# Nanobody substitutions at the interface with PqqD

The target was the pyrroloquinoline quinone biosynthesis peptide chaperone PqqD from Acidobacteriota.

Target sequence: MVRARVAELTDASVPKFAAGCRWGGPTEAPVVLFPEGAIRVEGTGRVILELCDGHFSLAEIVQKLETQFILAPKGKISADVRTFLEQLHAKRIVDY

Starting nanobody, numbered sequentially along the chain: EVQLVESGGGLVQAGGSLRLSCVASGITSPFFQLAWYRQPPGNERDWVATILGSLGSPADSVKGRFTVSRDNAKNTLYLQMNSLEPEDTATYYCWDVIFDIWGQGTLVTVSS

A model of the two together, with the target as the first chain:
């Protein structure tokens, strides 16, 4: 099986749901639907994925989260968001 | 292989505090997304809190009383529960969002 090369996530990247992925489930308990199943998305993960609609760069997503987590060490929010999106990209849930 | 093991549950009087732990094994990333859920007797599992990296997000129902945190060196997720009430009685579960894996749970009983 040929493995795809890992796309590099940059501040200018504009993440969006991958083909075949979308929001589902009830409003108070949302899931992301993908071909192999569904994952529950709550809290900070939900905030990030609501911004993965193809309209916000990574830099913009990080900036919005910085207003919510004002005590986080410099650079920590960016690192956490990148790790989260890279993990979902590996599962083919997010493209960028 | 990812495994989650919860601990720290027990019997506590109303107004008391407990700290739950969830030890994750088989995880290689320190920014893994984990969550706490709870299942009261005879009821469905309810979301309690999520942590993404160091960014904790408690549910509104426990905001101000419960704090989620992690120690990445120990691959351990914590739930600090203060001002406990009988309504907090439940089995508390650690859940891995990405791998859709649940721990076995730890029982918290809050007596009046």
């Amino acid at each position: 099986m040929v493995r795809a090369r890992v796309a590099e996530l940059t501040d200018a990247s504009v993440p969006k749901f991958a083909a075949g992925c979308r929001w589902g489930g009830p409003t108070e308990a949302p899931v992301v639907l993908f071909p192999e199943g569904a994952i529950r998305v709550e809290g900070t993960g939900r905030v990030i994925l609501e911004l993965c609609d193809g309209h916000f760069s990574l830099a913009e997503i990080v900036q919005k989260l910085e207003t919510q987590f004002i005590l986080a060490p410099k650079g920590k929010i960016s690192a956490d968001v990148r790790t989260f999106l890279e993990q979902l990209h590996a599962k083919r849930i997010v493209d960028y | 292989e990812v495994q989650l093991v919860e601990s720290g549950g027990g019997l506590v009087q109303a107004g008391g505090s407990l700290r739950l732990s969830c030890v994750a094994s088989g995880i290689t990333s320190p920014f893994f997304q984990l969550a706490w859920y709870r299942q009261p007797p005879g009821n469905e599992r309810d979301w309690v809190a999520t942590i993404l990296g160091s960014l904790g997000s408690p549910a509104d129902s426990v905001k101000g009383r419960f704090t989620v945190s992690r120690d990445n060196a120990k691959n351990t997720l914590y739930l600090q529960m203060n001002s406990l009430e009988p309504e907090d009685t439940a089995t508390y579960y650690c859940w891995d969002v990405i791998f859709d894996i649940w721990g076995q749970g730890t029982l918290v009983t809050v007596s009046s």

All structures were modeled, and every effect on binding is a prediction drawn from them rather than a measurement.

## The CDR2 loop

Trial 1 introduced G53L into the starting nanobody, which had no reliable placement on the target and so no assignable contacts. The predicted effect was negative. The variant could not be placed reliably either, leaving the cause unknown.

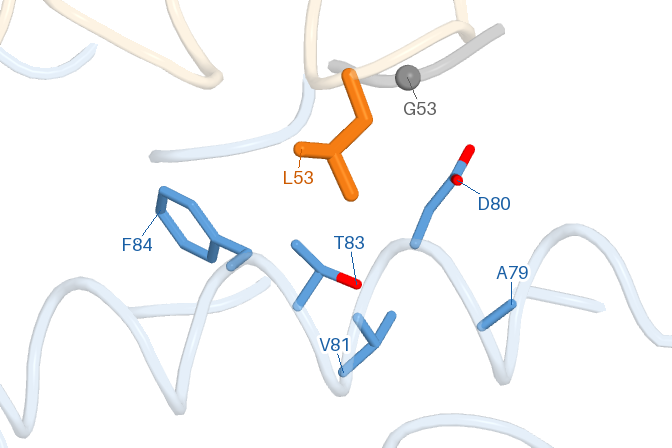
G53L is shown with target A79, D80, V81, T83 and F84, with the old side chain in gray, the new one in orange and target residues in blue. Here and below, any dashes link polar atoms that lie close in one sampled model; the discussion ignores those that don't recur across predictions.

Trial 2 tested S57N in the same starting design, where the serine had no established partner. It was predicted to weaken binding, and the pose remained too uncertain to suggest why.

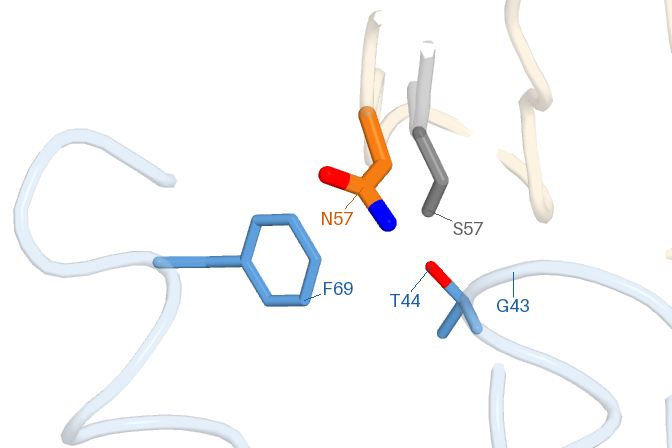
S57N is shown with target G43, T44 and F69.

In trial 3, L52E put a negative charge in place of a leucine whose contacts were undefined. This was expected to hurt, and no dependable binding mode emerged.

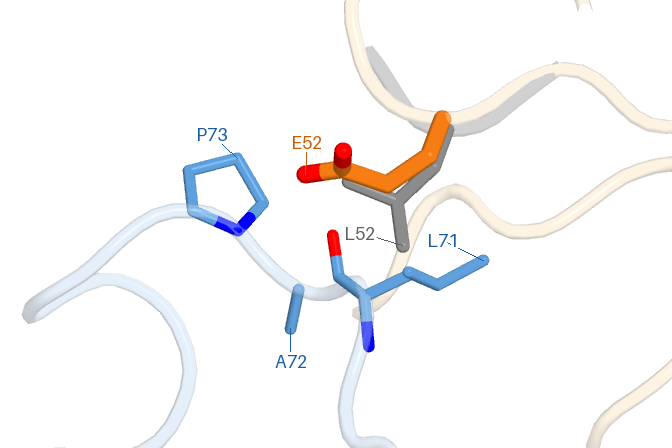
L52E is shown with target L71, A72 and P73, the old binder laid onto the new pose.

Trial 4, L55I, moved the branch point of another leucine without known contacts closer to the backbone. The variant was predicted to bind more weakly, with no credible interface to explain the difference.

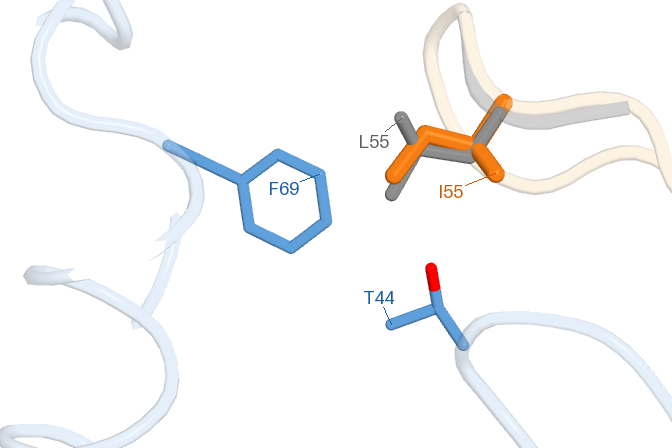
L55I is shown with target T44 and F69, the old binder laid onto the new pose.

Trial 5 returned to L52, this time introducing a positive charge with L52R. The substitution was predicted to be damaging, and the pose stayed unresolved. The starting design remained the running best.

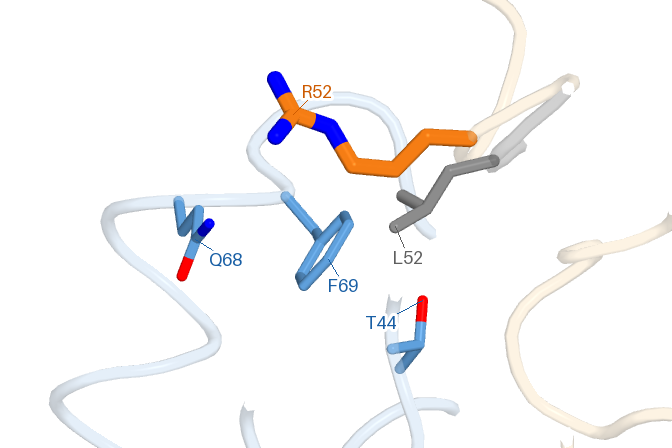
L52R is shown with target T44, Q68 and F69, the old binder laid onto the new pose.

## CDR1 and CDR2 around target D80

Trial 6 made F32I in CDR1, replacing an aromatic ring that had no defined contacts. The predicted effect was strongly positive, and the variant became the running best. The nanobody now adopted a confident pose, with I32 lying against target D80, T83, F84 and Q87. A compact, branched hydrophobe may fit this helical face where a bulkier ring could not.

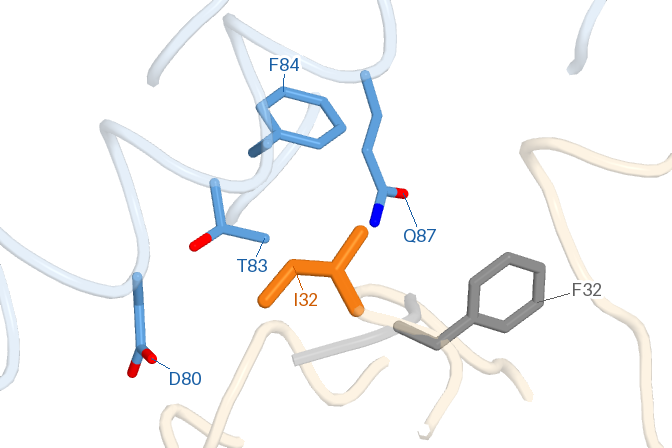
F32I is shown with target D80, T83, F84 and Q87.

Trial 7 added S54P to the F32I design, in which the backbone of binder S54 hydrogen-bonded to target D80. It was predicted to weaken binding greatly, and the pose became unreliable. Proline lacks an amide hydrogen and restricts the backbone, either of which could have disrupted that bond.

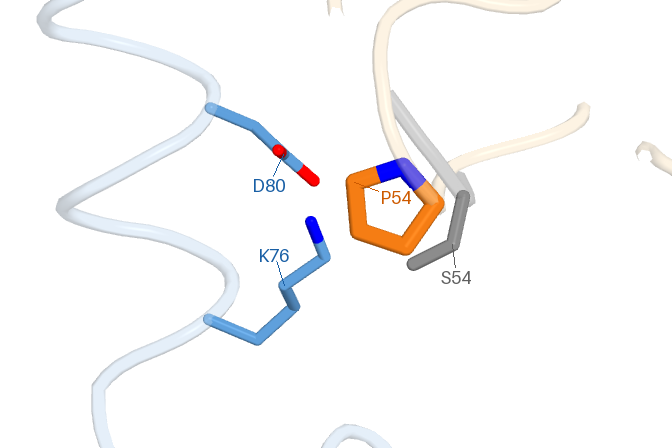
S54P is shown with target K76 and D80, the variant laid onto the earlier pose.

In trial 8, L52K replaced a leucine that now rested against target T44, I48, D80 and F84. The variant was predicted to bind far more weakly and had no dependable pose. Burying a charge in this largely nonpolar site was probably costly despite the nearby aspartate, consistent with the earlier results for glutamate and arginine.

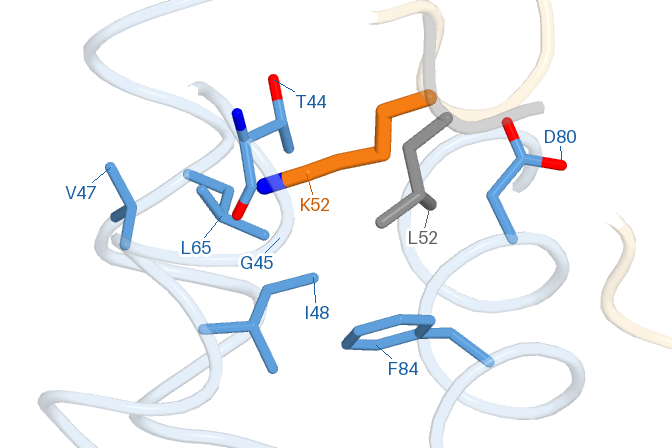
L52K is shown with target T44, I48, D80, F84 and neighboring residues, the variant laid onto the earlier pose.

## CDR3 and CDR2 on the target's strand and helices

Trial 9 lengthened a CDR3 side chain with V97L; the valine had only grazed target I39 and R40. The substitution was predicted to be advantageous, making F32I/V97L the running best. L97 packed against target I39 and F84, suggesting that its extra reach filled a hydrophobic space between strand and helix.

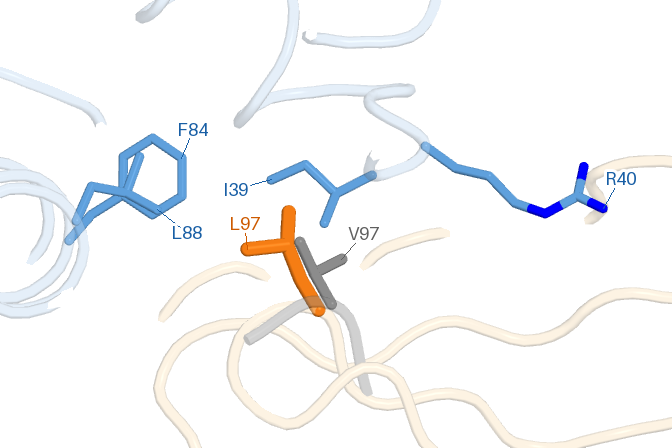
V97L is shown with target I39, R40, F84 and L88.

Trial 10, G53T, added a side chain to a CDR2 glycine in marginal contact with target D80. The predicted effect was strongly negative, and the nanobody could no longer be placed with confidence. Together with G53L, this suggested that the position either lacked room for a side chain or needed a backbone conformation favored by glycine.

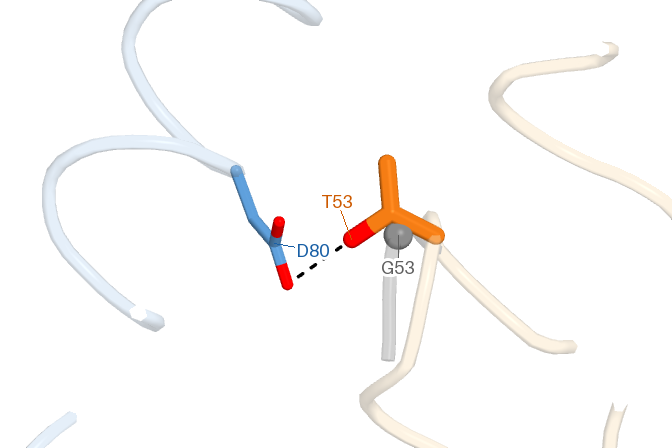
G53T is shown with target D80.

In trial 11, L97W enlarged the residue seated on target I39 and F84. This was expected to hurt. W97 kept those partners and reached target L88, while binder W95 gained contact with target I39. The added contacts did not explain the loss, though the rigid indole may have fitted less comfortably than leucine.

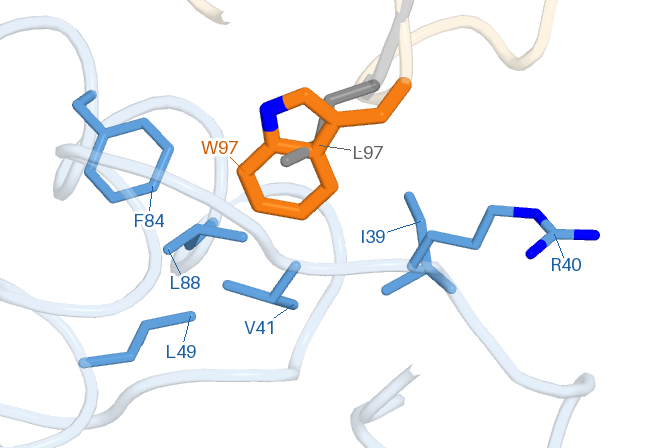
L97W is shown with target I39, F84, L88 and neighboring residues.

Trial 12 tested S54G at the CDR2 residue whose backbone bonded to target D80. The variant was predicted to bind much more weakly, and its placement was uncertain. Glycine can make the same backbone bond, so its flexibility may instead have loosened the loop. With the proline result, this implied that serine helped maintain a particular loop shape.

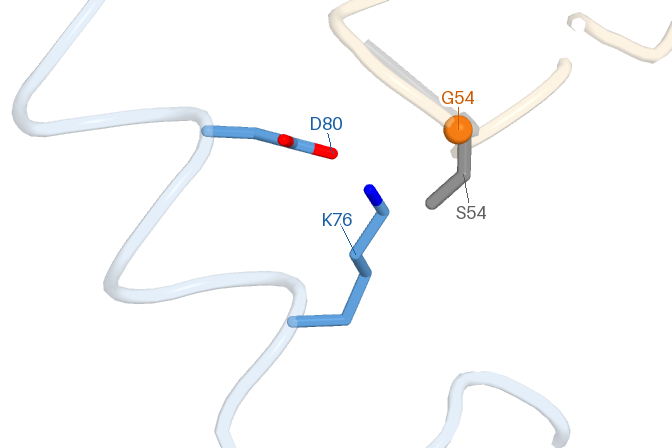
S54G is shown with target K76 and D80, the variant laid onto the earlier pose.

Trial 13, S57G, removed a side chain from a residue that lay against target G43 and hydrogen-bonded to T44, including its backbone. It was predicted to weaken binding. G57 made no persistent target contact, and a new backbone hydrogen bond from binder L55 to target T44 apparently did not compensate. Since asparagine had also fared worse in the starting design, serine's short reach and hydroxyl may both matter.

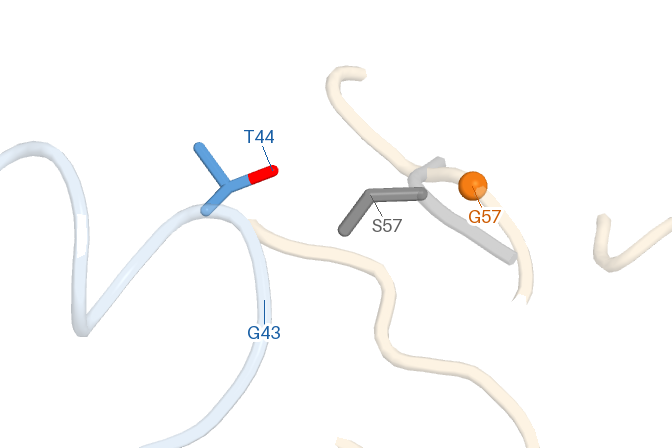
S57G is shown with target G43 and T44.

## The target surface from E42 to F84

Trial 14 shortened a CDR1 side chain with Q33N; the glutamine had lightly brushed target E42, G45 and F84. The substitution was expected to help, and F32I/Q33N/V97L became the running best. N33 settled against target F84, so the shorter amide may have fitted more neatly beside the ring.

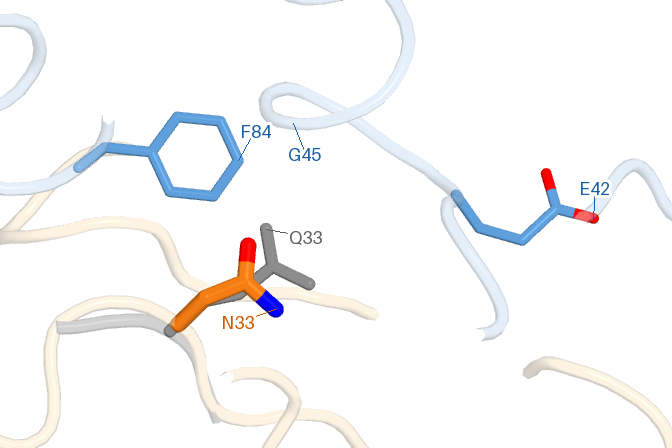
Q33N is shown with target E42, G45 and F84.

In trial 15, T50Y placed a large ring at a CDR2 position that had made only faint contact with target E42 and G43. This was predicted to be severely damaging. Y50 packed along target E42, G43, T44 and G45, but binder I32 lost its contacts with target F84 and Q87. The tyrosine probably acted as a wedge, shifting CDR1 away from the helix.

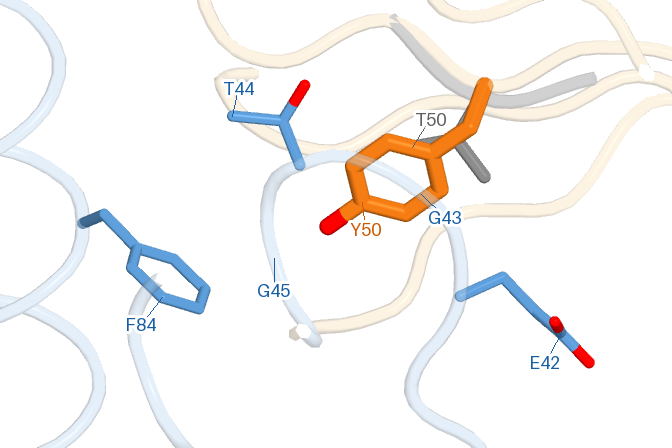
T50Y is shown with target E42, G43, T44, G45 and F84.

Trial 16, I32V, trimmed the CDR1 residue that touched target D80, T83, F84 and Q87. The predicted effect was negative. V32 retained T83, F84 and Q87 but no longer reached D80. The site appeared to need an intermediate size, with valine too short and phenylalanine too bulky.

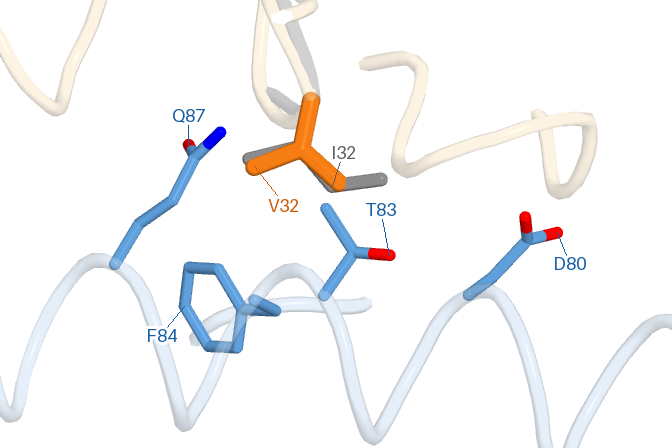
I32V is shown with target D80, T83, F84 and Q87.

Trial 17 made L55F at a CDR2 leucine nestled against target T44, F69 and I77. The variant was predicted to bind more weakly. F55 kept I77 but exchanged T44 and F69 for target A72, K76 and D80, apparently moving toward a more charged surface. Isoleucine had also fared worse in the starting design, suggesting that leucine's shape mattered as well as its hydrophobicity.

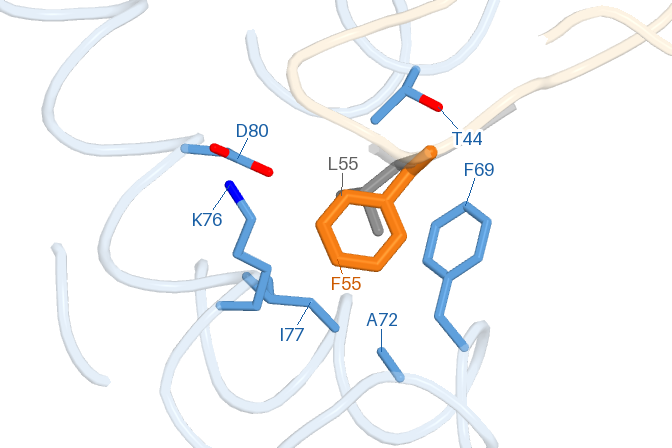
L55F is shown with target T44, F69, A72, K76, I77 and D80.

## The assembled interface

The best design overall was F32I/Q33N/V97L. It had a confidently modeled interface and was predicted to bind far more tightly than the starting nanobody.

Final sequence: EVQLVESGGGLVQAGGSLRLSCVASGITSPFINLAWYRQPPGNERDWVATILGSLGSPADSVKGRFTVSRDNAKNTLYLQMNSLEPEDTATYYCWDLIFDIWGQGTLVTVSS

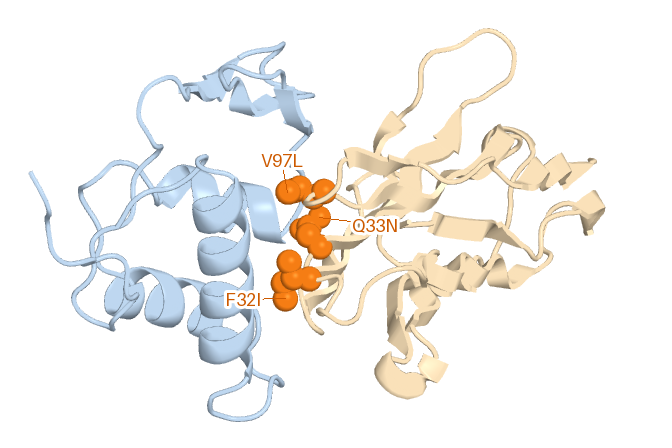
The whole final complex is shown with the target in pale blue, the binder in pale orange and the side chains that differ from the start as orange spheres.

The predictions favored an interface built around target F84, contacted by binder I32, N33, L52 and L97. Medium-sized aliphatic side chains suited it best: isoleucine at 32 along the helix from D80 to Q87, leucine at 52 beside target I48, and leucine at 97 between target I39 and F84. A short amide was preferred at 33. In the rest of CDR2, the models favored glycine at 53, serine at 54 and 57 for the hydrogen bonds to target D80 and T44, and leucine at 55 against target F69 and I77.

Other contacts came from positions that were never varied, so their preferences remained untested. Binder Y37, W95 and W102 packed against target R40, and binder W47 against target E42 and G43. The backbone of binder P30 hydrogen-bonded to target Q87, while binder I98 lay against target Q87 and L88 and made a backbone hydrogen bond to K91.

The predictions disfavored charge at binder position 52, added bulk at 53, proline or glycine at 54, and loss of the serine at 57. They also disfavored valine at 32 and 97, and the aromatic residues tried at 32, 50, 55 and 97, even where a ring reached more of the target.